Interviewer: The target is a YopX protein domain-containing protein from Lactobacillus.

Target sequence: MNDQIKRGVVYNKVVNGRRFVVTRNGFDVSPEERKFYKNLARDWYCGYMQILPSDKEYALLRDDEDDLNGFYESDHIGDIYGIGGITFMGKFKIWPYEGYYLGFDTAHYFSRDVTEEEVIKATLDMEKGLEK

Starting minibinder: QRPRRWRRRRLTRAALAAVLRAHGVSPERAREIVDHLARRFPGLSVRLLPDVDDPSPDTSVLIFVAPDGREVGQIPLYELV

A model of the two together, with the target as the first chain:
């Protein structure tokens, strides 16, 4: 009950045909491995908002694996930034998540204390940054 | 408010070691860290994700990517330096 923290998809909702996904990520560090890390014992989150063909931002997407650089080079970035700015632009290929997504993560030092609830809210708020 | 600008750079093992040394990690320690990461994330490619305007260990993250494109690990650079 109280030890029900689960890694993987912790939020998955379709709102008006748009998917929002939050993942909780982490890996266990053995005592021997701790010598390589200062404080690594903390999970982090990624928040993702689907970009639909009807969105103006869909034109920014490319079929490259690491499409993020094209996003920032296009100079079309609106107010979509989640927490700390967009760190992911790409395609999910595994059902039911297939599609194009923009995303952010909380693996950075400045976002280390962000809660799951704050990530979910920030993910949903990304929609407000879409160009009308 | 302006969000940070991010860039992803694919790194070889040698380039990862060089990044660590650029932040003060000894050559021996850098090799140990790279070897450890290769054992921990076997078969994965590595990306460095720096903030374009502030590429410090406090903002930068290493991203480990599976052959199918899934991001299976992220390690803040400050943890290693």
């Amino acid at each position: 009950m109280n030890d029900q923290i689960k890694r993987g998809v912790v939020y998955n909702k379709v709102v008006n045909g748009r998917r929002f996904v939050v993942t909780r990520n982490g890996f266990d560090v053995s005592p021997e491995e701790r010598k390589f890390y200062k404080n690594l014992a903390r999970d982090w989150y990624c928040g993702y908002m689907q970009i639909l063909p009807s969105d103006k931002e869909y034109a920014l997407l490319r079929d490259d694996e690491d499409d993020l650089n094209g996003f920032y080079e296009s100079d079309h970035i609106g107010d979509i930034y989640g927490i700390g700015g967009i760190t992911f632009m790409g395609k999910f290929k595994i059902w039911p998540y297939e599609g194009y997504y923009l995303g952010f993560d909380t693996a950075h030092y400045f976002s280390r204390d962000v809660t799951e609830e704050e990530v979910i809210k920030a993910t949903l708020d990304m929609e407000k940054g879409l160009e009308k | 408010q302006r969000p940070r600008r991010w860039r992803r750079r694919r790194l070889t093992r040698a380039a990862l070691a060089a990044v660590l040394r650029a932040h003060g990690v000894s050559p021996e320690r850098a090799r140990e860290i790279v070897d450890h990461l290769a054992r921990r994330f076997p078969g994965l490619s590595v990306r460095l994700l720096p903030d374009v305007d502030d590429p410090s260990p406090d903002t930068s993250v290493l991203i480990f990517v599976a052959p199918d494109g899934r991001e299976v690990g992220q390690i803040p650079l400050y943890e290693l330096v």

Designer: Nothing here is measured in a lab; every structure and every effect is a computer prediction.

Interviewer: What does H36V do, in the binder's second helix?

Designer: Computed binding goes down sharply. His36 rests against the target's Glu33, Phe36 and Tyr37 and hydrogen-bonds to Tyr37, whereas valine reaches only Phe36. Nearby binder residues pick up contacts, but the binder's Arg47 loses its salt bridge to target Glu65. The site probably suits a ring that can both pack and hydrogen-bond, so His36 stays.

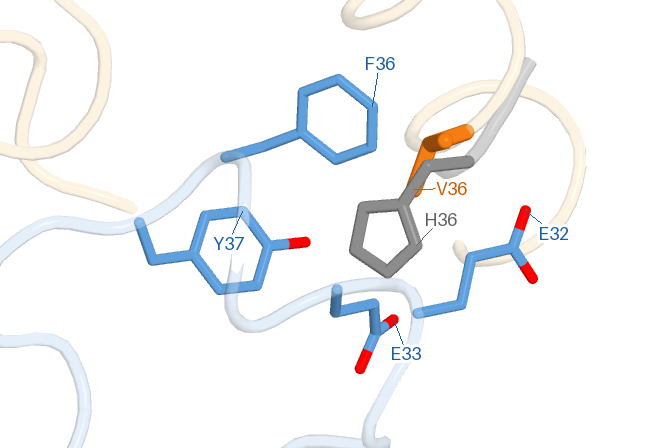
H36V with target Glu32, Glu33, Phe36 and Tyr37; in the close-ups, the old side chain is gray, the new one orange and target residues blue. Dashes in these pictures mark polar contacts in a single prediction; a bond that most other predictions lack is treated as absent in the text.

Interviewer: And R10N, on the first strand?

Designer: That swap is predicted to be very harmful. Arg10 forms salt bridges with the target's Glu65 and Asp66, while the shorter, neutral asparagine finds no lasting partner. The binder's Pro3, Arg4 and Arg5 lose contacts too, which suggests that the charge pairing helps hold this end of the chain in place.

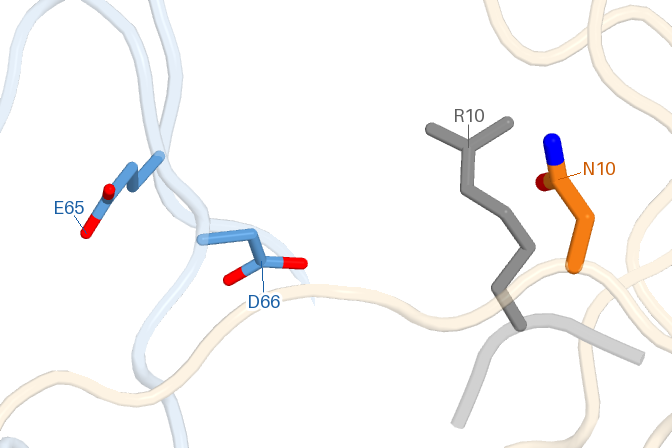
R10N beside target Glu65 and Asp66.

Interviewer: How does G73V fare, on the fourth strand?

Designer: The modelled interface improves, and this becomes the best design so far. Glycine has no side chain and only grazes the target's Trp44; valine settles against target Phe27. It probably fills space beside that aromatic ring, and its branched shape generally suits a strand. The binder's Glu71 also gains a hydrogen bond to target Tyr48, and its Arg70 meets target Trp95.

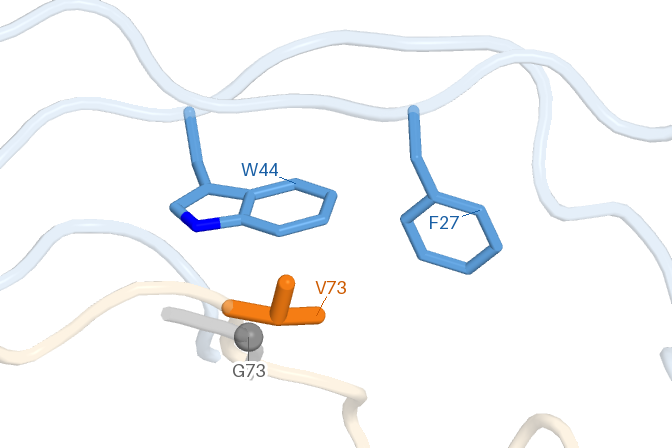
G73V with target Phe27 and Trp44.

Interviewer: With Val73 carried forward, what about W6R on the first strand?

Designer: The calculation strongly disfavors it. Trp6 lies against the target's Tyr72, Gly85, Thr87, His108 and Phe110 and hydrogen-bonds to the backbone of Gly84. Arginine keeps none of this, the binder shifts on the target, and the contacts of its Pro3, Arg4 and Arg5 disappear. A flexible, charged chain seems a poor substitute for a broad, flat ring here.

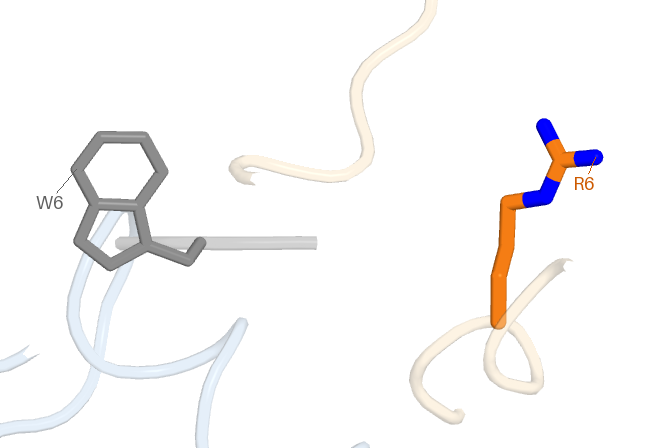
W6R, with the old binder laid onto the new pose and no target residue near enough to draw.

Interviewer: What happens with V61I, on the third strand?

Designer: Computed binding is about the same. Val61 touches the target's Ala107 and His108, and isoleucine keeps the His108 contact. Both are branched and hydrophobic, and the extra carbon appears to add nothing useful. Valine stays.

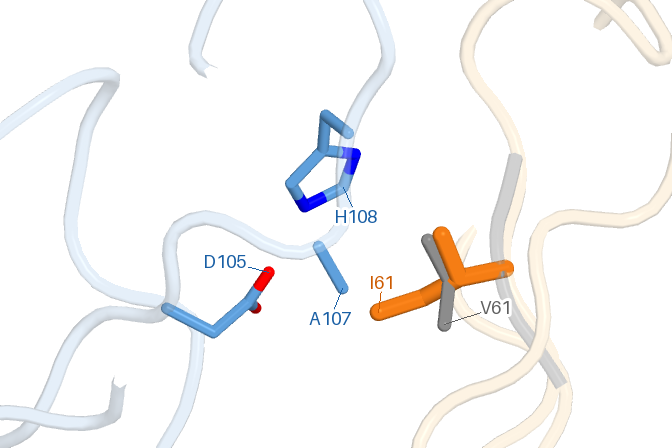
V61I with target Asp105, Ala107 and His108.

Interviewer: And Q74I, on the fourth strand?

Designer: It is predicted to be harmless, though no better. Gln74 hydrogen-bonds to the target's Asn25 and Trp44 and leans on Trp44 and Ala107. Isoleucine gives up both hydrogen bonds but packs against Trp44, Ala107 and also Asp105, while the binder's Ile75 slips off target Tyr37. The added packing may offset those losses. The swap is not kept.

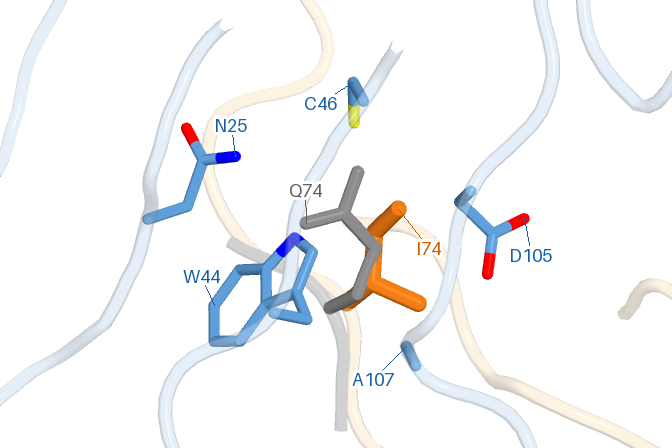
Q74I with target Asn25, Trp44, Cys46, Asp105 and Ala107.

Interviewer: Back on the first strand, what does W6A give?

Designer: The modelled interface deteriorates badly. Alanine loses all of the tryptophan's contacts and merely brushes the target's Asp67 and Asn69. Again the binder shifts, and its Pro3, Arg4 and Arg5 let go. Since a small neutral residue fares poorly just as arginine does, the likely cause is the missing ring, which appears to anchor this strand.

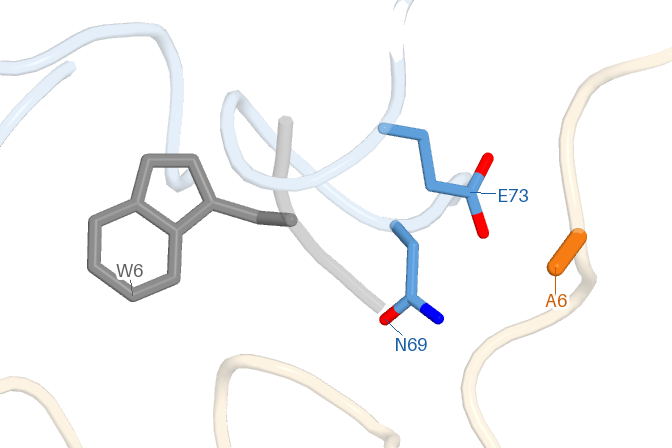
W6A near target Asn69 and Glu73, with the old binder laid onto the new pose.

Interviewer: What about Q74H?

Designer: This is expected to be a stronger binder, and it is now the best design so far. Histidine drops glutamine's hydrogen bond to the target's Asn25 but keeps the one to Trp44, and it packs against Trp44, Asp105 and Ala107. It thus combines isoleucine's packing with a polar contact, which may be its advantage. Elsewhere, the binder's Asp68 gains a contact with target Ile94, while a few others fade, including that of binder Arg70 with target Trp95.

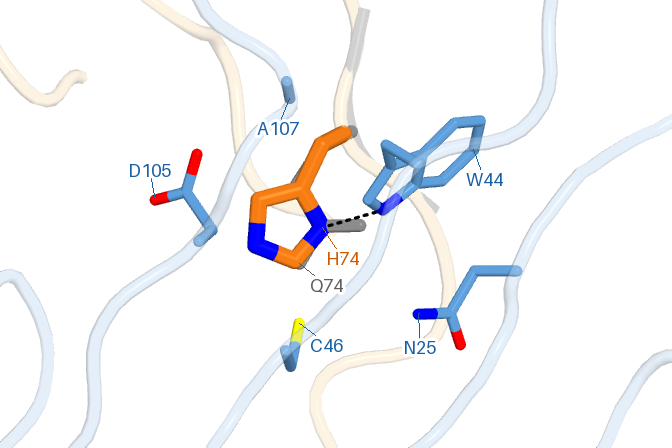
Q74H with target Asn25, Trp44, Cys46, Asp105 and Ala107.

Interviewer: The design now carries Val73 and His74. How does R47K do, on the second strand?

Designer: Computed binding goes down a long way. Arg47 pairs with the target's Glu65, but lysine pairs with Asp66 instead. The binder shifts, and despite new contacts at its Thr59 and Val61, its Arg5 and Trp6 leave target Tyr72. Positive charge alone seems insufficient; arginine's longer reach and forked tip may be what holds the original arrangement.

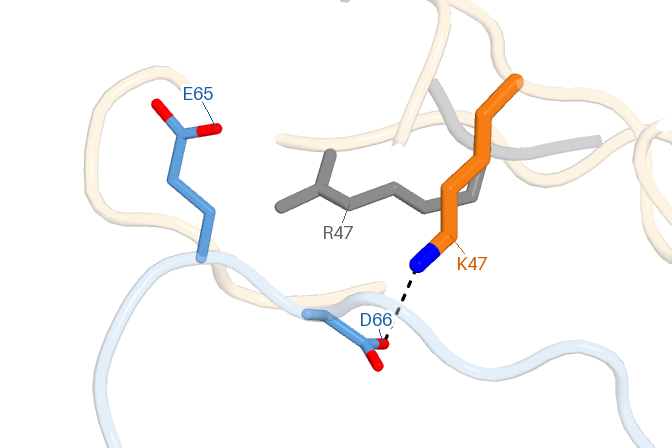
R47K beside target Glu65 and Asp66.

Interviewer: And E71Q, on the fourth strand?

Designer: It is heavily disfavored by the calculation. Glu71 hydrogen-bonds to the target's Tyr48 and lies against Tyr48 and Phe88. Glutamine keeps Phe88 but turns its hydrogen bond to the backbone of target Thr87. The binder moves, and its Trp6 loses the bond to target Gly84. The two side chains are nearly the same size, so the difference may be that a carboxylate better accepts a hydrogen bond from tyrosine.

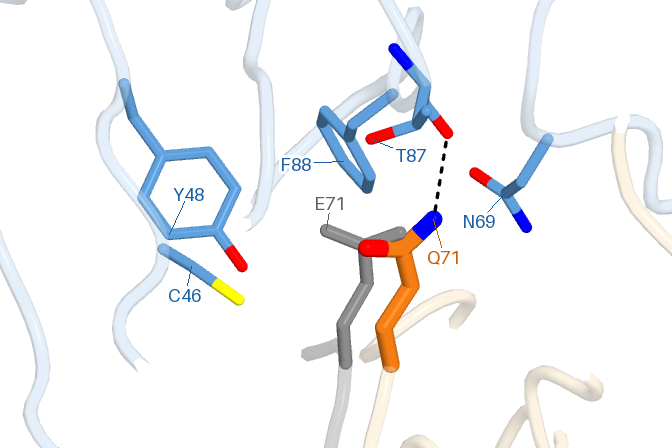
E71Q with target Cys46, Tyr48, Asn69, Thr87 and Phe88.

Interviewer: What does the step to H74V show?

Designer: A much weaker binder is expected. Valine still touches the target's Trp44 and Ala107, but it loses histidine's hydrogen bond to Trp44 and its contact with Asp105. The binder's Arg8, Arg40 and Asp68 also lose contacts. Isoleucine matches glutamine without any hydrogen bond, so valine's smaller size probably matters as well as its lack of polarity. His74 stays.

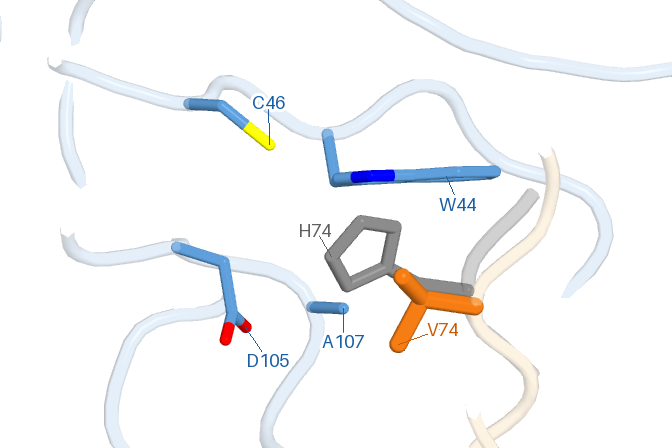
H74V with target Trp44, Cys46, Asp105 and Ala107.

Interviewer: What about D58S, in the loop before the third strand?

Designer: The modelled interface is essentially unchanged. In the best design so far, Asp58 only skims the target's Tyr109, and serine makes no persistent contact. There appears to be little to lose at this position, and the aspartate is retained.

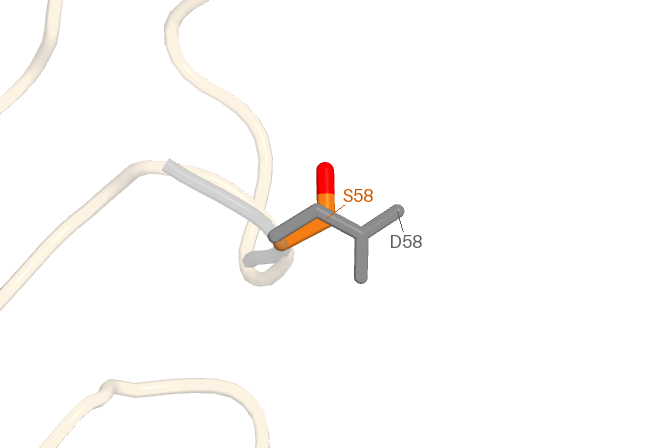
D58S, with no target residue near enough to draw.

Interviewer: And V61A?

Designer: It is predicted to be very harmful. Val61 sits against the target's His108, whereas alanine hardly reaches His108 or Ala107. The binder's Asp68 also comes away from target Lys93 and Ile94, although some contacts form elsewhere. Given that isoleucine is tolerated, this position seems to need at least valine's bulk, perhaps to support the strand as well as to meet the target.

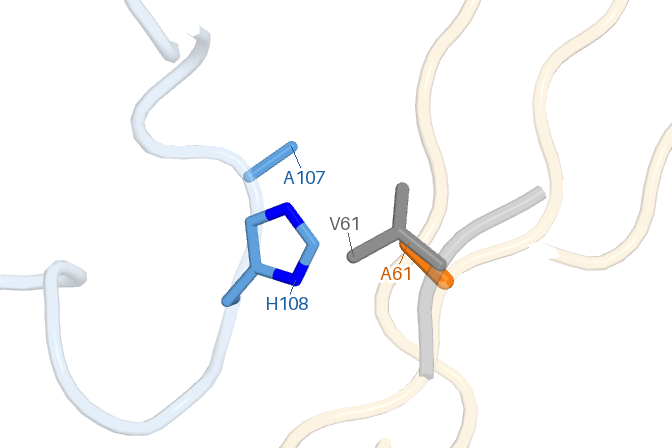
V61A with target Ala107 and His108.

Interviewer: How does R10E turn out?

Designer: Computed binding goes down steeply. Arg10's salt bridge to the target's Glu65 is gone, and glutamate finds no stable contact. The binder's Arg4, Arg5 and Trp6 lose interactions too. Repulsion from this acidic patch may contribute, but neutral asparagine also does badly, so the shared explanation is probably the loss of a long, positive side chain.

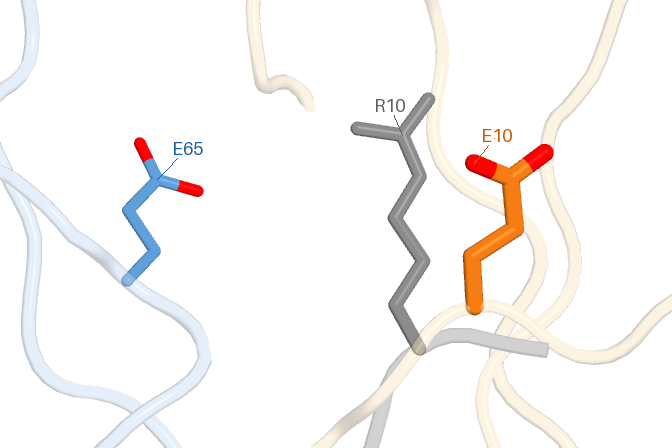
R10E beside target Glu65.

Interviewer: What does I75W do, on the fourth strand?

Designer: The calculation disfavors it, though less severely. Ile75 rests on the target's Phe27 and Tyr37; tryptophan keeps both and also reaches Leu40. Parts of the binder's second helix gain contacts with target Phe36, but binder Arg40 leaves target Phe27, and binder Glu79 loses a backbone hydrogen bond to target Lys38. The larger ring may crowd its neighbours, so isoleucine stays.

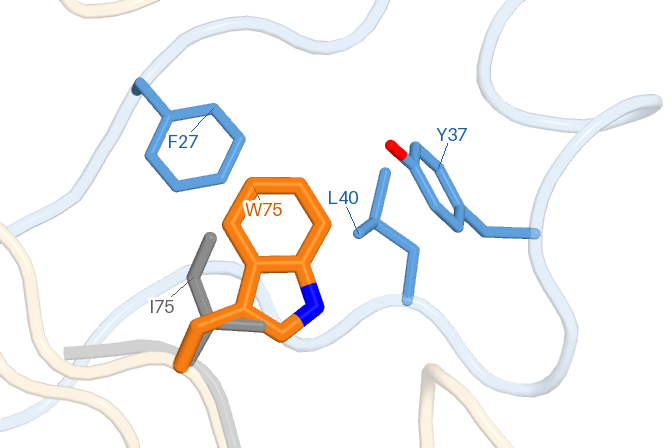
I75W with target Phe27, Tyr37 and Leu40.

Interviewer: And L37F, in the second helix?

Designer: The modelled interface deteriorates greatly, and the swap is not kept. Leucine and phenylalanine both make only glancing contact with the target's Tyr37, so the local contacts don't explain the result. Other contacts rearrange, with binder Arg40 leaving target Phe27 and binder Asp68 leaving target Lys93 and Ile94. The ring might disturb the binder's own packing, but that is a guess.

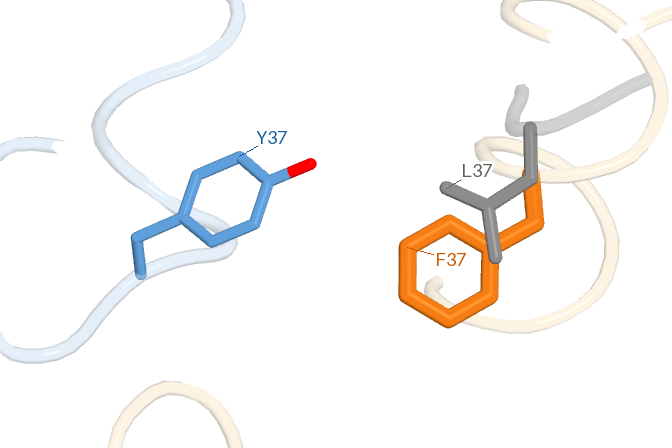
L37F beside target Tyr37.

Interviewer: Which design is best overall?

Designer: The one carrying G73V and Q74H. It ranks far above the start in computed binding, and its interface is predicted with confidence.

Its sequence: QRPRRWRRRRLTRAALAAVLRAHGVSPERAREIVDHLARRFPGLSVRLLPDVDDPSPDTSVLIFVAPDGREVVHIPLYELV

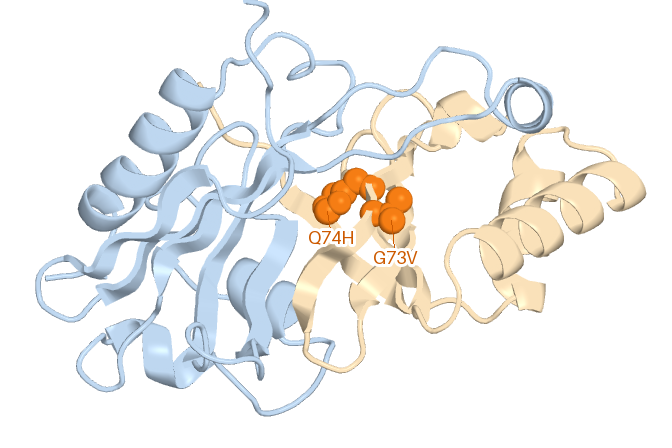
The final complex, with the target pale blue, the binder pale orange and the side chains that differ from the start as orange spheres.

Interviewer: So what does this target want from a binder?

Designer: The predictions favor a large aromatic at binder position 6, where tryptophan lies among the target's Tyr72, His108 and Phe110, and arginines at 10 and 47, facing the acidic patch at target Glu65. They favor histidine at 36, against target Phe36 and Tyr37, and valine or isoleucine at 61, against target His108.

Along the fourth strand, they favor glutamate at 71 for target Tyr48, and compact hydrophobic residues at 73 and 75 for target Phe27. At 74 they prefer histidine, which both packs against and hydrogen-bonds to target Trp44. Position 58 appears more forgiving.

They argue against shrinking the side chains at 6, 36, 61 and 74, removing the charge at 10 or 71, and putting bulky aromatics at 37 or 75. Even a conservative swap, such as lysine for Arg47, can cost much of the predicted binding.